A largely hydrophobic protein surface with charged and polar residues along its edges poses a problem of fit: a binder must cover the greasy parts without crowding them or stranding a charge away from water. Here that surface belongs to a cyclic nucleotide-binding domain-containing protein.

Target sequence: MALDDDILILSSVKLFQGFTQEQLRLLAFGAETTVLQADHKLYREDDVADSAYIVVSGLITLYRELGGERVPIGTAGPGTMLSELALIADTNRLTSASAAVDSEVIRLSRKMFHRILEEYPEIAVLLHERILEEFQQMIARIEELAPRFTG

The starting design is a helical minibinder of 67 residues: DIEKLKLEIEYAIRVLRVLMFLIEIISGNSDTTDEETKKLLESLEKLMKFLEEFMELVEEAEDDDDD

Co-folded model of the target and the binder:
């Protein structure tokens, strides 16, 4: 029941809210499941990003390297999407990602996603609305921090 | 802390580029060039410049702390 399980997982992702069952089925059909052993590096900071990942099980560690040392940024558990912007437009990995424990992820490529956008261009409106909401929250956080650097 | 702020600004800039890309797709799929759309793109461009300038200020503040 891997395909039905993938559809269920994809339907829970906030970015895909509003997608029809047909659109989710196309995503699931194009998705690739990958099993990661603990400590396996999923991608490196500054690599060209051509895909996003959804954590199915396990735990992924996000970090940057400063002066050869790992700086922890955060962790991603089941249901978390990684590098979602890479599905939409050209970008680079903002952080490195590695499996903290044995993990399973779904990979969604930008090429596959753009074919869905071509077939269902109304998705671009849904994506814009969703991402704009997240952006407004990010800007509010940045604005709260701004006065601390002028005093 | 300052590293989290820098990461937040970098991410915000990348989100802005994606938003502008999506607006261009939406506009390109429509025969109508909307004045409201042009104003939105201009606002996003100004905000991106603001974030880039803010990143420079944050980086300068980090350098001043060396002393």
């Amino acid at each position: 029941m891997a395909l039905d399980d993938d559809i269920l997982i994809l339907s829970s992702v906030k970015l895909f809210q509003g997608f029809t069952q047909e659109q989710l089925r196309l995503l699931a059909f194009g998705a690739e499941t990958t099993v990661l052993q603990a400590d396996h590096k999923l991608y490196r900071e500054d690599d060209v990003a051509d895909s996003a990942y959804i954590v199915v099980s396990g735990l992924i560690t996000l970090y940057r390297e400063l002066g050869g040392e790992r700086v922890p940024i955060g962790t991603a558990g089941p249901g978390t999407m990684l590098s979602e912007l890479a599905l939409i437009a050209d970008t680079n990995r903002l952080t490195s990602a590695s499996a903290a424990v044995d993990s399973e992820v779904i990979r969604l490529s930008r090429k596959m996603f753009h074919r869905i956008l071509e077939e269902y261009p109304e998705i671009a409106v849904l994506l814009h609305e969703r991402i704009l909401e997240e952006f407004q929250q990010m800007i509010a956080r940045i604005e709260e921090l701004a006065p601390r650097f002028t005093g | 802390d300052i590293e989290k702020l820098k990461l937040e600004i970098e991410y915000a800039i990348r989100v802005l580029r994606v938003l502008m890309f999506l607006i261009e797709i939406i506009s390109g799929n429509s025969d109508t060039t909307d004045e409201e759309t042009k104003k939105l793109l201009e606002s996003l461009e100004k905000l991106m410049k603001f974030l880039e300038e803010f990143m420079e200020l944050v980086e300068e503040a980090e350098d001043d702390d060396d002393d």

All structures and binding outcomes here are predicted; none is measured. Each candidate mutates the working design, the best so far, and replaces it only by improving on it. Mutated residues are the binder's, and the partners they contact are the target's.

## Candidate 1

Leu5, early in the binder's first helix, rests against target Leu145 and Phe149. Would Leu5Phe leave binding unaffected?

No, predicted binding rises sharply, and the mutation is kept. Phe5 retains both partners and adds Ile142 and Ala146, so the broader ring probably covers this hydrophobic patch more fully.

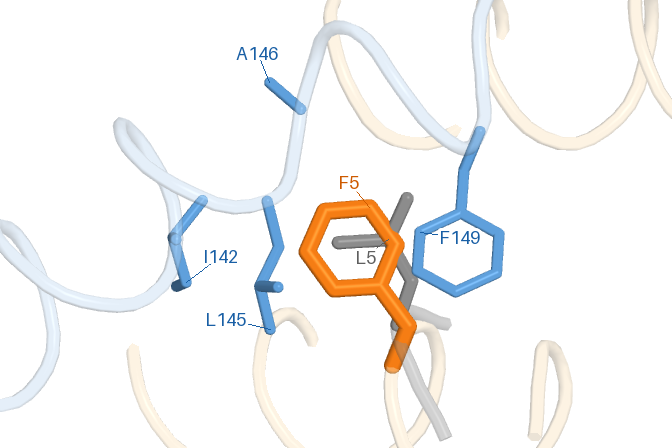
Leu5Phe, with the old side chain gray, the new one orange, and target Ile142, Leu145, Ala146 and Phe149 blue. Each close-up shows one of several predicted models, with close polar atoms joined by dashes; a bond that most other predictions lack is treated as absent in the text.

## Candidate 2

Consider Phe21Val, which shrinks a first-helix residue touching Ile88 and His114. Does it raise, lower or preserve binding?

It raises predicted binding and joins the working design. Val21 contacts Ile88 and Ala89, while binder Arg14 gains a hydrogen bond to Thr91. Less bulk may let the helix settle against this target loop.

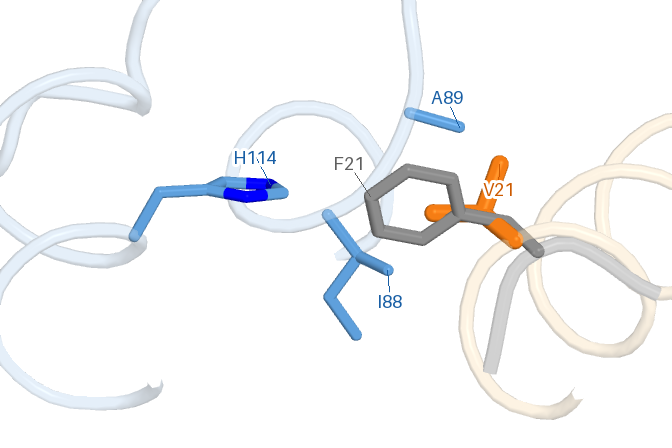
Phe21Val beside target Ile88, Ala89 and His114.

## Candidate 3

First-helix Arg14 hydrogen-bonds to Thr91 and leans on Leu94. Does the Arg14Asp variant bind less well than the working design?

No, it is predicted to bind about as well, so Arg14 stays. Asp14 touches Thr91 without the hydrogen bond, suggesting that neither that bond nor the positive charge is essential.

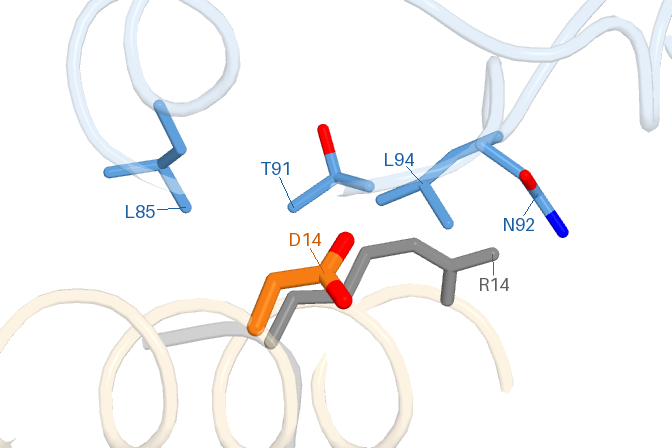
Arg14Asp near target Thr91, Asn92 and Leu94.

## Candidate 4

Glu8, in the first helix, forms a salt bridge with Arg141 and contacts Met138 and Ile142. Is it true that Glu8Leu would leave binding unaffected?

Yes, computed binding is essentially unchanged. Leu8 meets all three partners, and hydrophobic contact may offset the lost salt bridge.

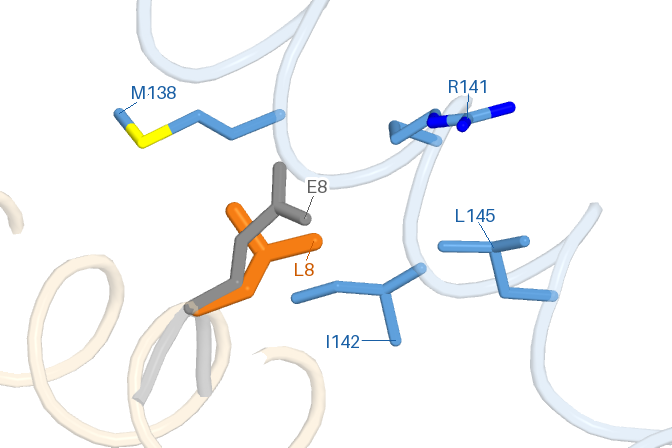
Glu8Leu with target Met138, Arg141 and Ile142.

## Candidate 5

Along the first helix, Glu8 pairs with Arg141, Val18 meets Leu85 and Ile88, and Ile26 touches Ala124, Val125 and His128. Does Glu8Trp + Val18Tyr + Ile26Met raise, lower or preserve binding?

It lowers predicted binding greatly, leaving no reliable bound arrangement. Tyrosine may be too large for Val18's space, though the three effects cannot be separated.

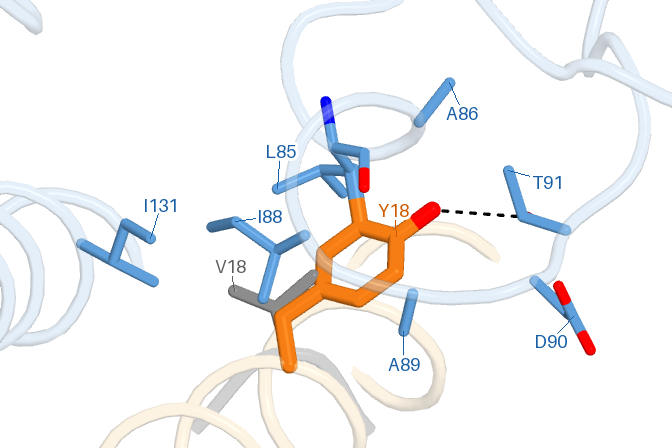
Val18Tyr among target Leu85, Ile88 and Ile131.

## Candidate 6

Glu3, near the start of the first helix, lies against target Leu66. Does the Glu3Asn variant bind less well?

No, about equally well in the model. Asn3 only grazes target Leu66 and Val71, so this peripheral contact seems to contribute little.

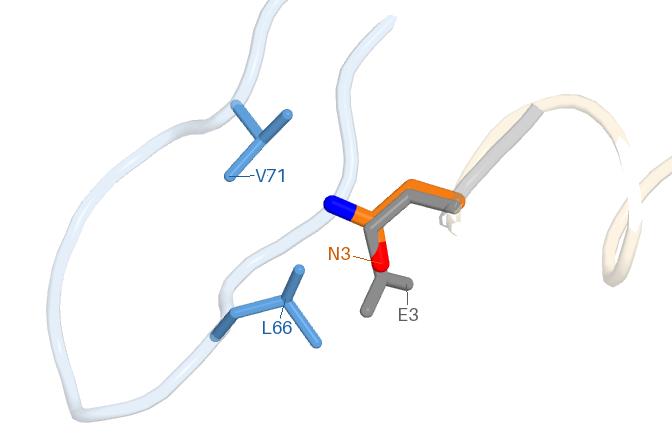
Glu3Asn beside target Leu66 and Val71.

## Candidate 7

Midway along the first helix, Val15 contacts Leu85 and Phe135. Would binding be unaffected by Val15Ala?

Yes, the prediction hardly moves. Ala15 merely brushes its neighbors, but gains elsewhere, including a salt bridge from binder Glu3 to target Arg64, may compensate.

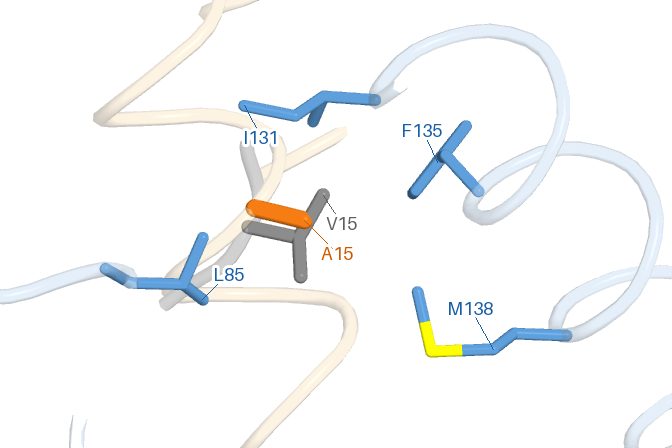
Val15Ala with target Leu85, Ile131, Phe135 and Met138.

## Candidate 8

Consider Phe5Ile + Ala12Glu + Ile26Leu in the first helix. Phe5 covers the patch from Ile142 to Phe149, Ala12 touches Met138, and Ile26 meets Ala124, Val125 and His128. Does binding rise, fall or hold?

It is predicted to fall. Ile5 keeps only Phe149, Glu12 lies against Phe135 and Met138, and Leu26 loses His128. The missing ring and a charge on hydrophobic surface are both plausible causes.

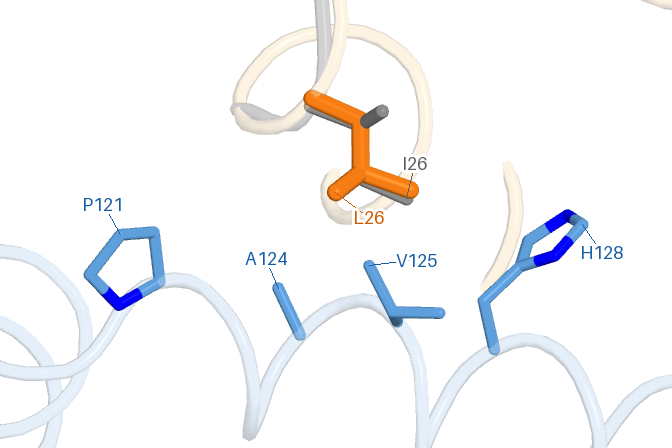
Ile26Leu near target Ala124, Val125 and His128.

## Candidate 9

Phe54, on the second helix, contacts Ala146 and Thr150. Does the Phe54Leu variant bind less well?

No, modelled binding is similar. Leu54 retains Ala146 and binder Ala61 picks up Thr150, so the ring appears dispensable.

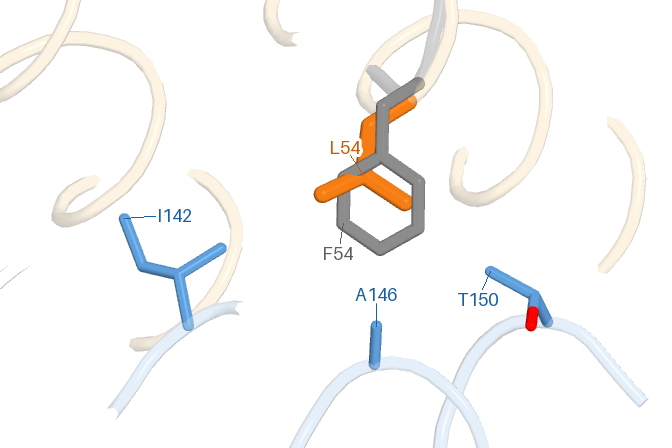
Phe54Leu with target Ile142, Ala146 and Thr150.

## Candidate 10

Late in the first helix, Ile26 rests on Ala124, Val125 and His128. Is it true that Ile26Glu would make no difference to binding?

Yes, essentially none is predicted. Glu26 keeps these partners and hydrogen-bonds to His128, which may repay the cost of placing a charge here.

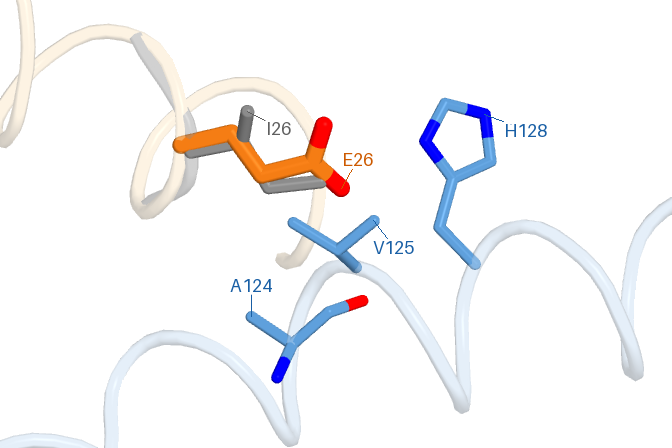
Ile26Glu against target Ala124, Val125 and His128.

## Candidate 11

First-helix Val18 touches Leu85 and Ile88, nearby Val21 touches Ile88 and Ala89, and second-helix Val58 skims Phe149 and Thr150. Does Val18Leu + Val21Arg + Val58Ser raise, lower or preserve binding?

It lowers predicted binding severely, and no dependable complex emerges. Crowding around target Ile88 is a possible reason, since both candidates that enlarge Val18 fare badly, but neither isolates that change.

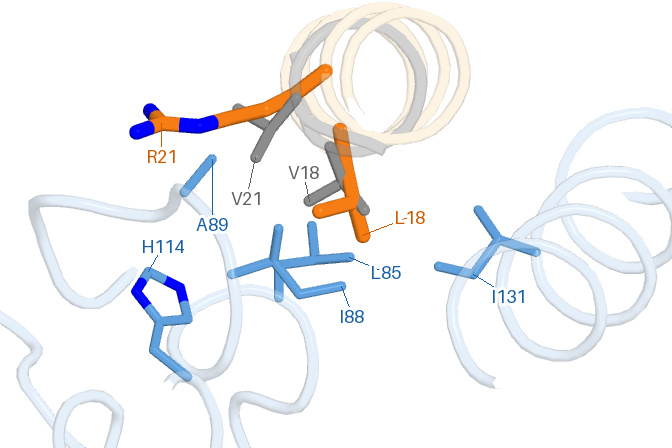
Val18Leu + Val21Arg near target Leu85, Ile88 and Ala89.

## Candidate 12

Terminal Asp1 grazes Phe149, Ile26 contacts Ala124, Val125 and His128, and Asp31, in the loop after the first helix, has no steady partner. Does the Asp1Ser + Ile26Met + Asp31Leu variant bind less well?

No, it is predicted to bind better, and all three mutations are kept. Ser1 and Met26 retain the old contacts, while Leu31 reaches Pro121 and Val125. That added hydrophobic coverage could explain the gain, although Asp31Leu is not tested alone.

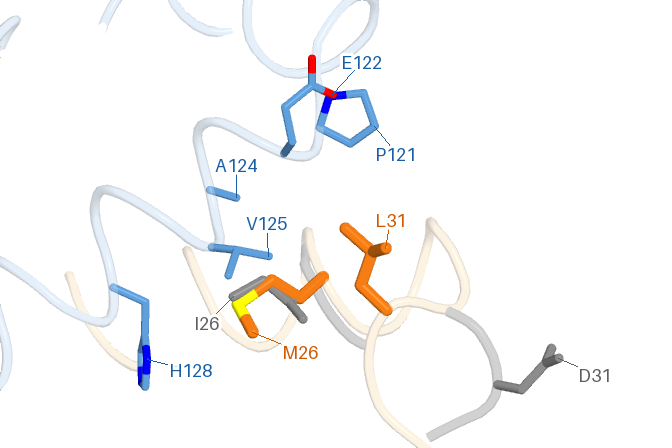
Ile26Met + Asp31Leu with target Pro121, Ala124, Val125 and His128.

## Candidate 13

Arg14 hydrogen-bonds to Thr91 and the Asn92 backbone, first-helix Leu19 nestles among His128, Ile131 and Leu132, and Leu31 covers Pro121 and Val125. Would Arg14Glu + Leu19Lys + Leu31Ile leave binding unaffected?

No, predicted binding drops steeply, and the binder cannot be placed with confidence. Because position 14 tolerates aspartate in an earlier candidate, burying lysine's charge at 19 is the likelier cause.

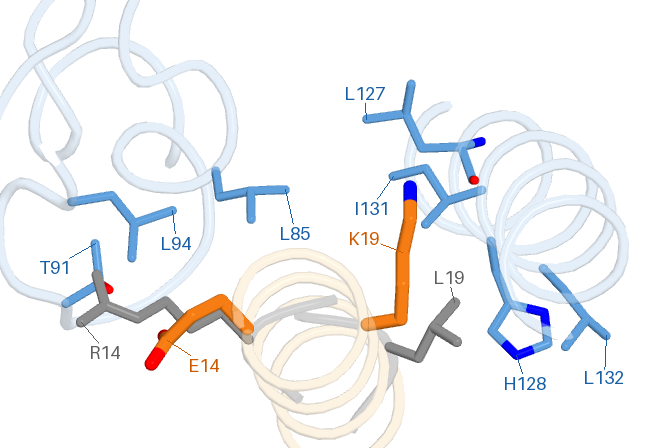
Arg14Glu + Leu19Lys overlaid on the earlier design's pose, near target Thr91, Leu94, Ile131 and Leu132.

## Candidate 14

Consider Leu19Pro alone, replacing the same contact with His128, Ile131 and Leu132. Does it strengthen, weaken or preserve binding?

It weakens computed binding. Pro19 keeps only Leu132, and binder Glu8 and Ala12 lose Met138. Proline probably both underfills the site and disturbs the helix, as it lacks a backbone hydrogen-bond donor.

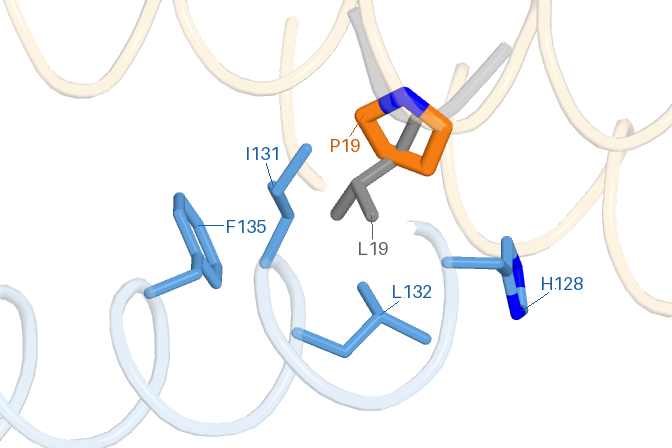
Leu19Pro among target His128, Ile131, Leu132 and Phe135.

## Candidate 15

In the first helix, Phe5 covers the Phe149 patch, Tyr11 hydrogen-bonds to Glu84 while touching Leu85, Leu94 and Met138, and Asn29 meets Pro121. Does the Phe5Tyr + Tyr11Phe + Asn29Ala variant bind less well?

No, expected binding is about the same. Tyr5 adds hydrogen bonds to the backbone of Ile142 and Ala146, Phe11 loses only Glu84, and Ala29 keeps Pro121. The rings may matter more than the hydroxyls, or the changes may cancel.

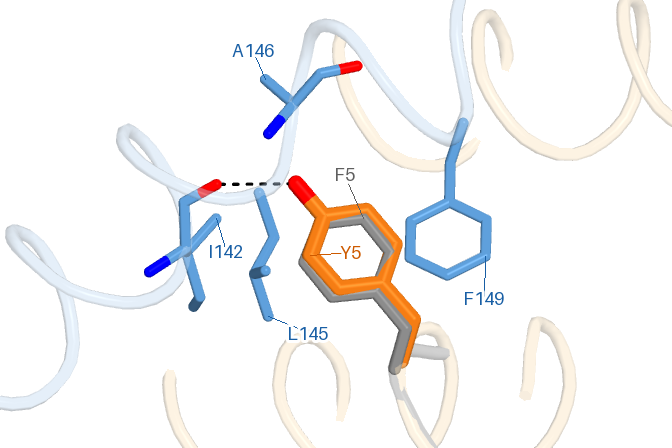
Phe5Tyr against target Ile142, Leu145, Ala146 and Phe149.

## Candidate 16

Second-helix Leu47 scarcely reaches Phe135. Is it true that Leu47Gln would leave binding unaffected?

Yes, predicted binding stays about level. Gln47 makes fuller contact with Phe135, but other contacts come and go, perhaps balancing out.

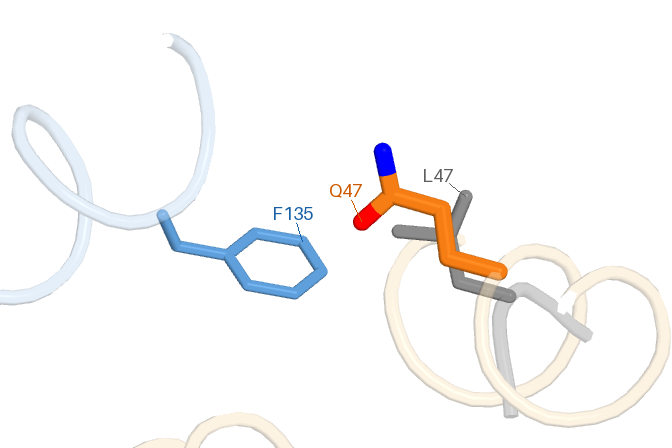
Leu47Gln beside target Phe135.

## Candidate 17

Glu3 touches target Leu66, first-helix Leu22 sits among Ile88, Ala124, Leu127 and His128, and second-helix Leu57 meets Thr150. Does Glu3Asn + Leu22Arg + Leu57Tyr raise, lower or preserve binding?

It lowers modelled binding drastically, with no trustworthy docking. Glu3Asn alone is neutral earlier, so suspicion falls on arginine entering a hydrophobic pocket, though Tyr57 may contribute.

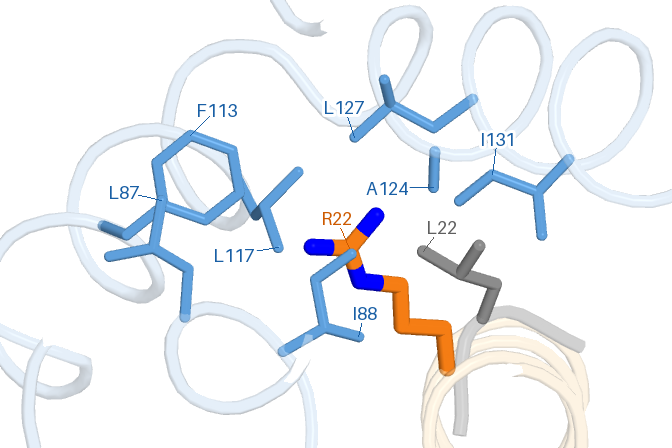
Leu22Arg overlaid on the earlier design's pose, among target Ile88, Leu117, Ala124 and Leu127.

## Candidate 18

Ala12 touches Met138, Leu19 contacts His128, Ile131 and Leu132, and Leu31 rests on Pro121 and Val125. Does the Ala12Phe + Leu19Val + Leu31Ala variant bind less well?

Yes, far less well by prediction. Phe12 reaches Phe135, Met138 and Ile139, but Val19 only brushes the target, Ala31 loses steady contact, and binder Phe5 and Glu8 lose Ile142. The new ring may wedge the helix away while the shorter side chains loosen its grip.

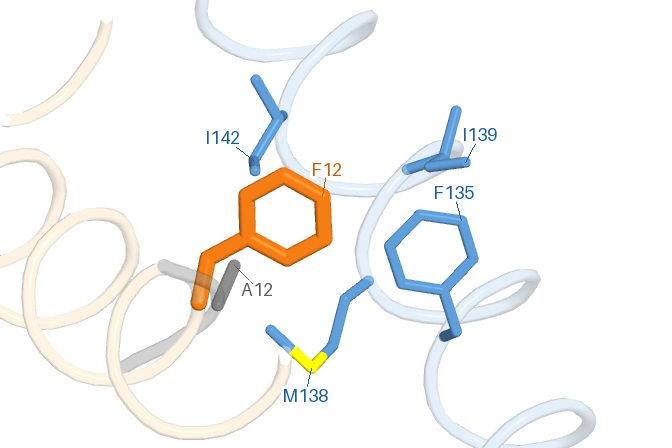
Ala12Phe with target Phe135, Met138, Ile139 and Ile142.

## Candidate 19

Ile25, late in the first helix, contacts Ala124. Would Ile25Val leave binding unaffected?

Yes, it is essentially unaffected in the model. Val25 still reaches Ala124, so the extra carbon seems unnecessary.

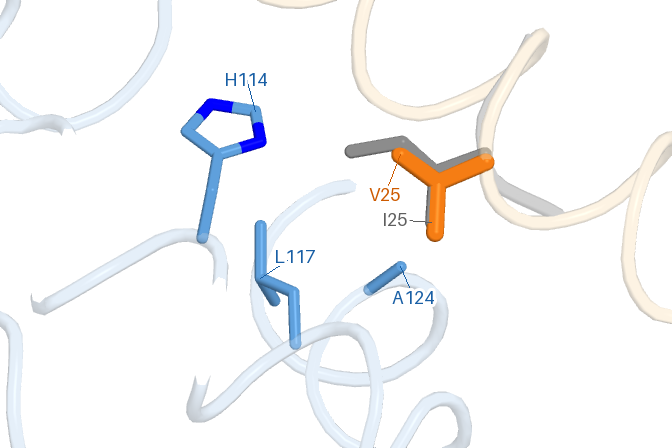
Ile25Val near target His114, Leu117 and Ala124.

## What the predictions favor

Candidate 12 is the best design overall, carrying Asp1Ser + Leu5Phe + Phe21Val + Ile26Met + Asp31Leu. Its interface is confidently modelled, and its predicted binding is far better than the starting design's.

Final sequence: SIEKFKLEIEYAIRVLRVLMVLIEIMSGNSLTTDEETKKLLESLEKLMKFLEEFMELVEEAEDDDDD

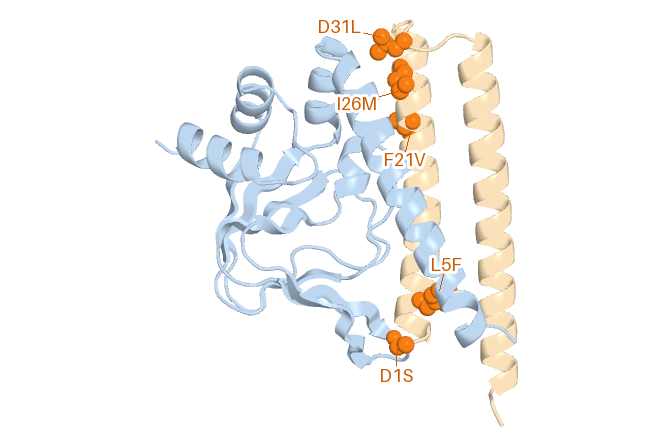
The final complex, with the target pale blue, the binder pale orange and side chains that differ from the start as orange spheres.

The predictions favor a helix whose hydrophobic side chains are sized to each part of the site. The clearest preferences are an aromatic ring at binder position 5, against target Ile142 through Phe149, and compact valine over phenylalanine at 21, beside target Ile88. Evidence mostly from combined mutations also favors a small residue at 12, valine at 18, and leucines at 19, 22 and 31.

Individual polar contacts from binder positions 8 and 14 appear replaceable, and positions 3, 15, 25, 26, 47 and 54 each tolerate a substitution. The predictions disfavor proline at 19 and, less certainly, extra bulk at 12 or 18, shorter side chains at 19 or 31, and charges at 12, 19, 21 or 22, where the binder faces mostly hydrophobic surface.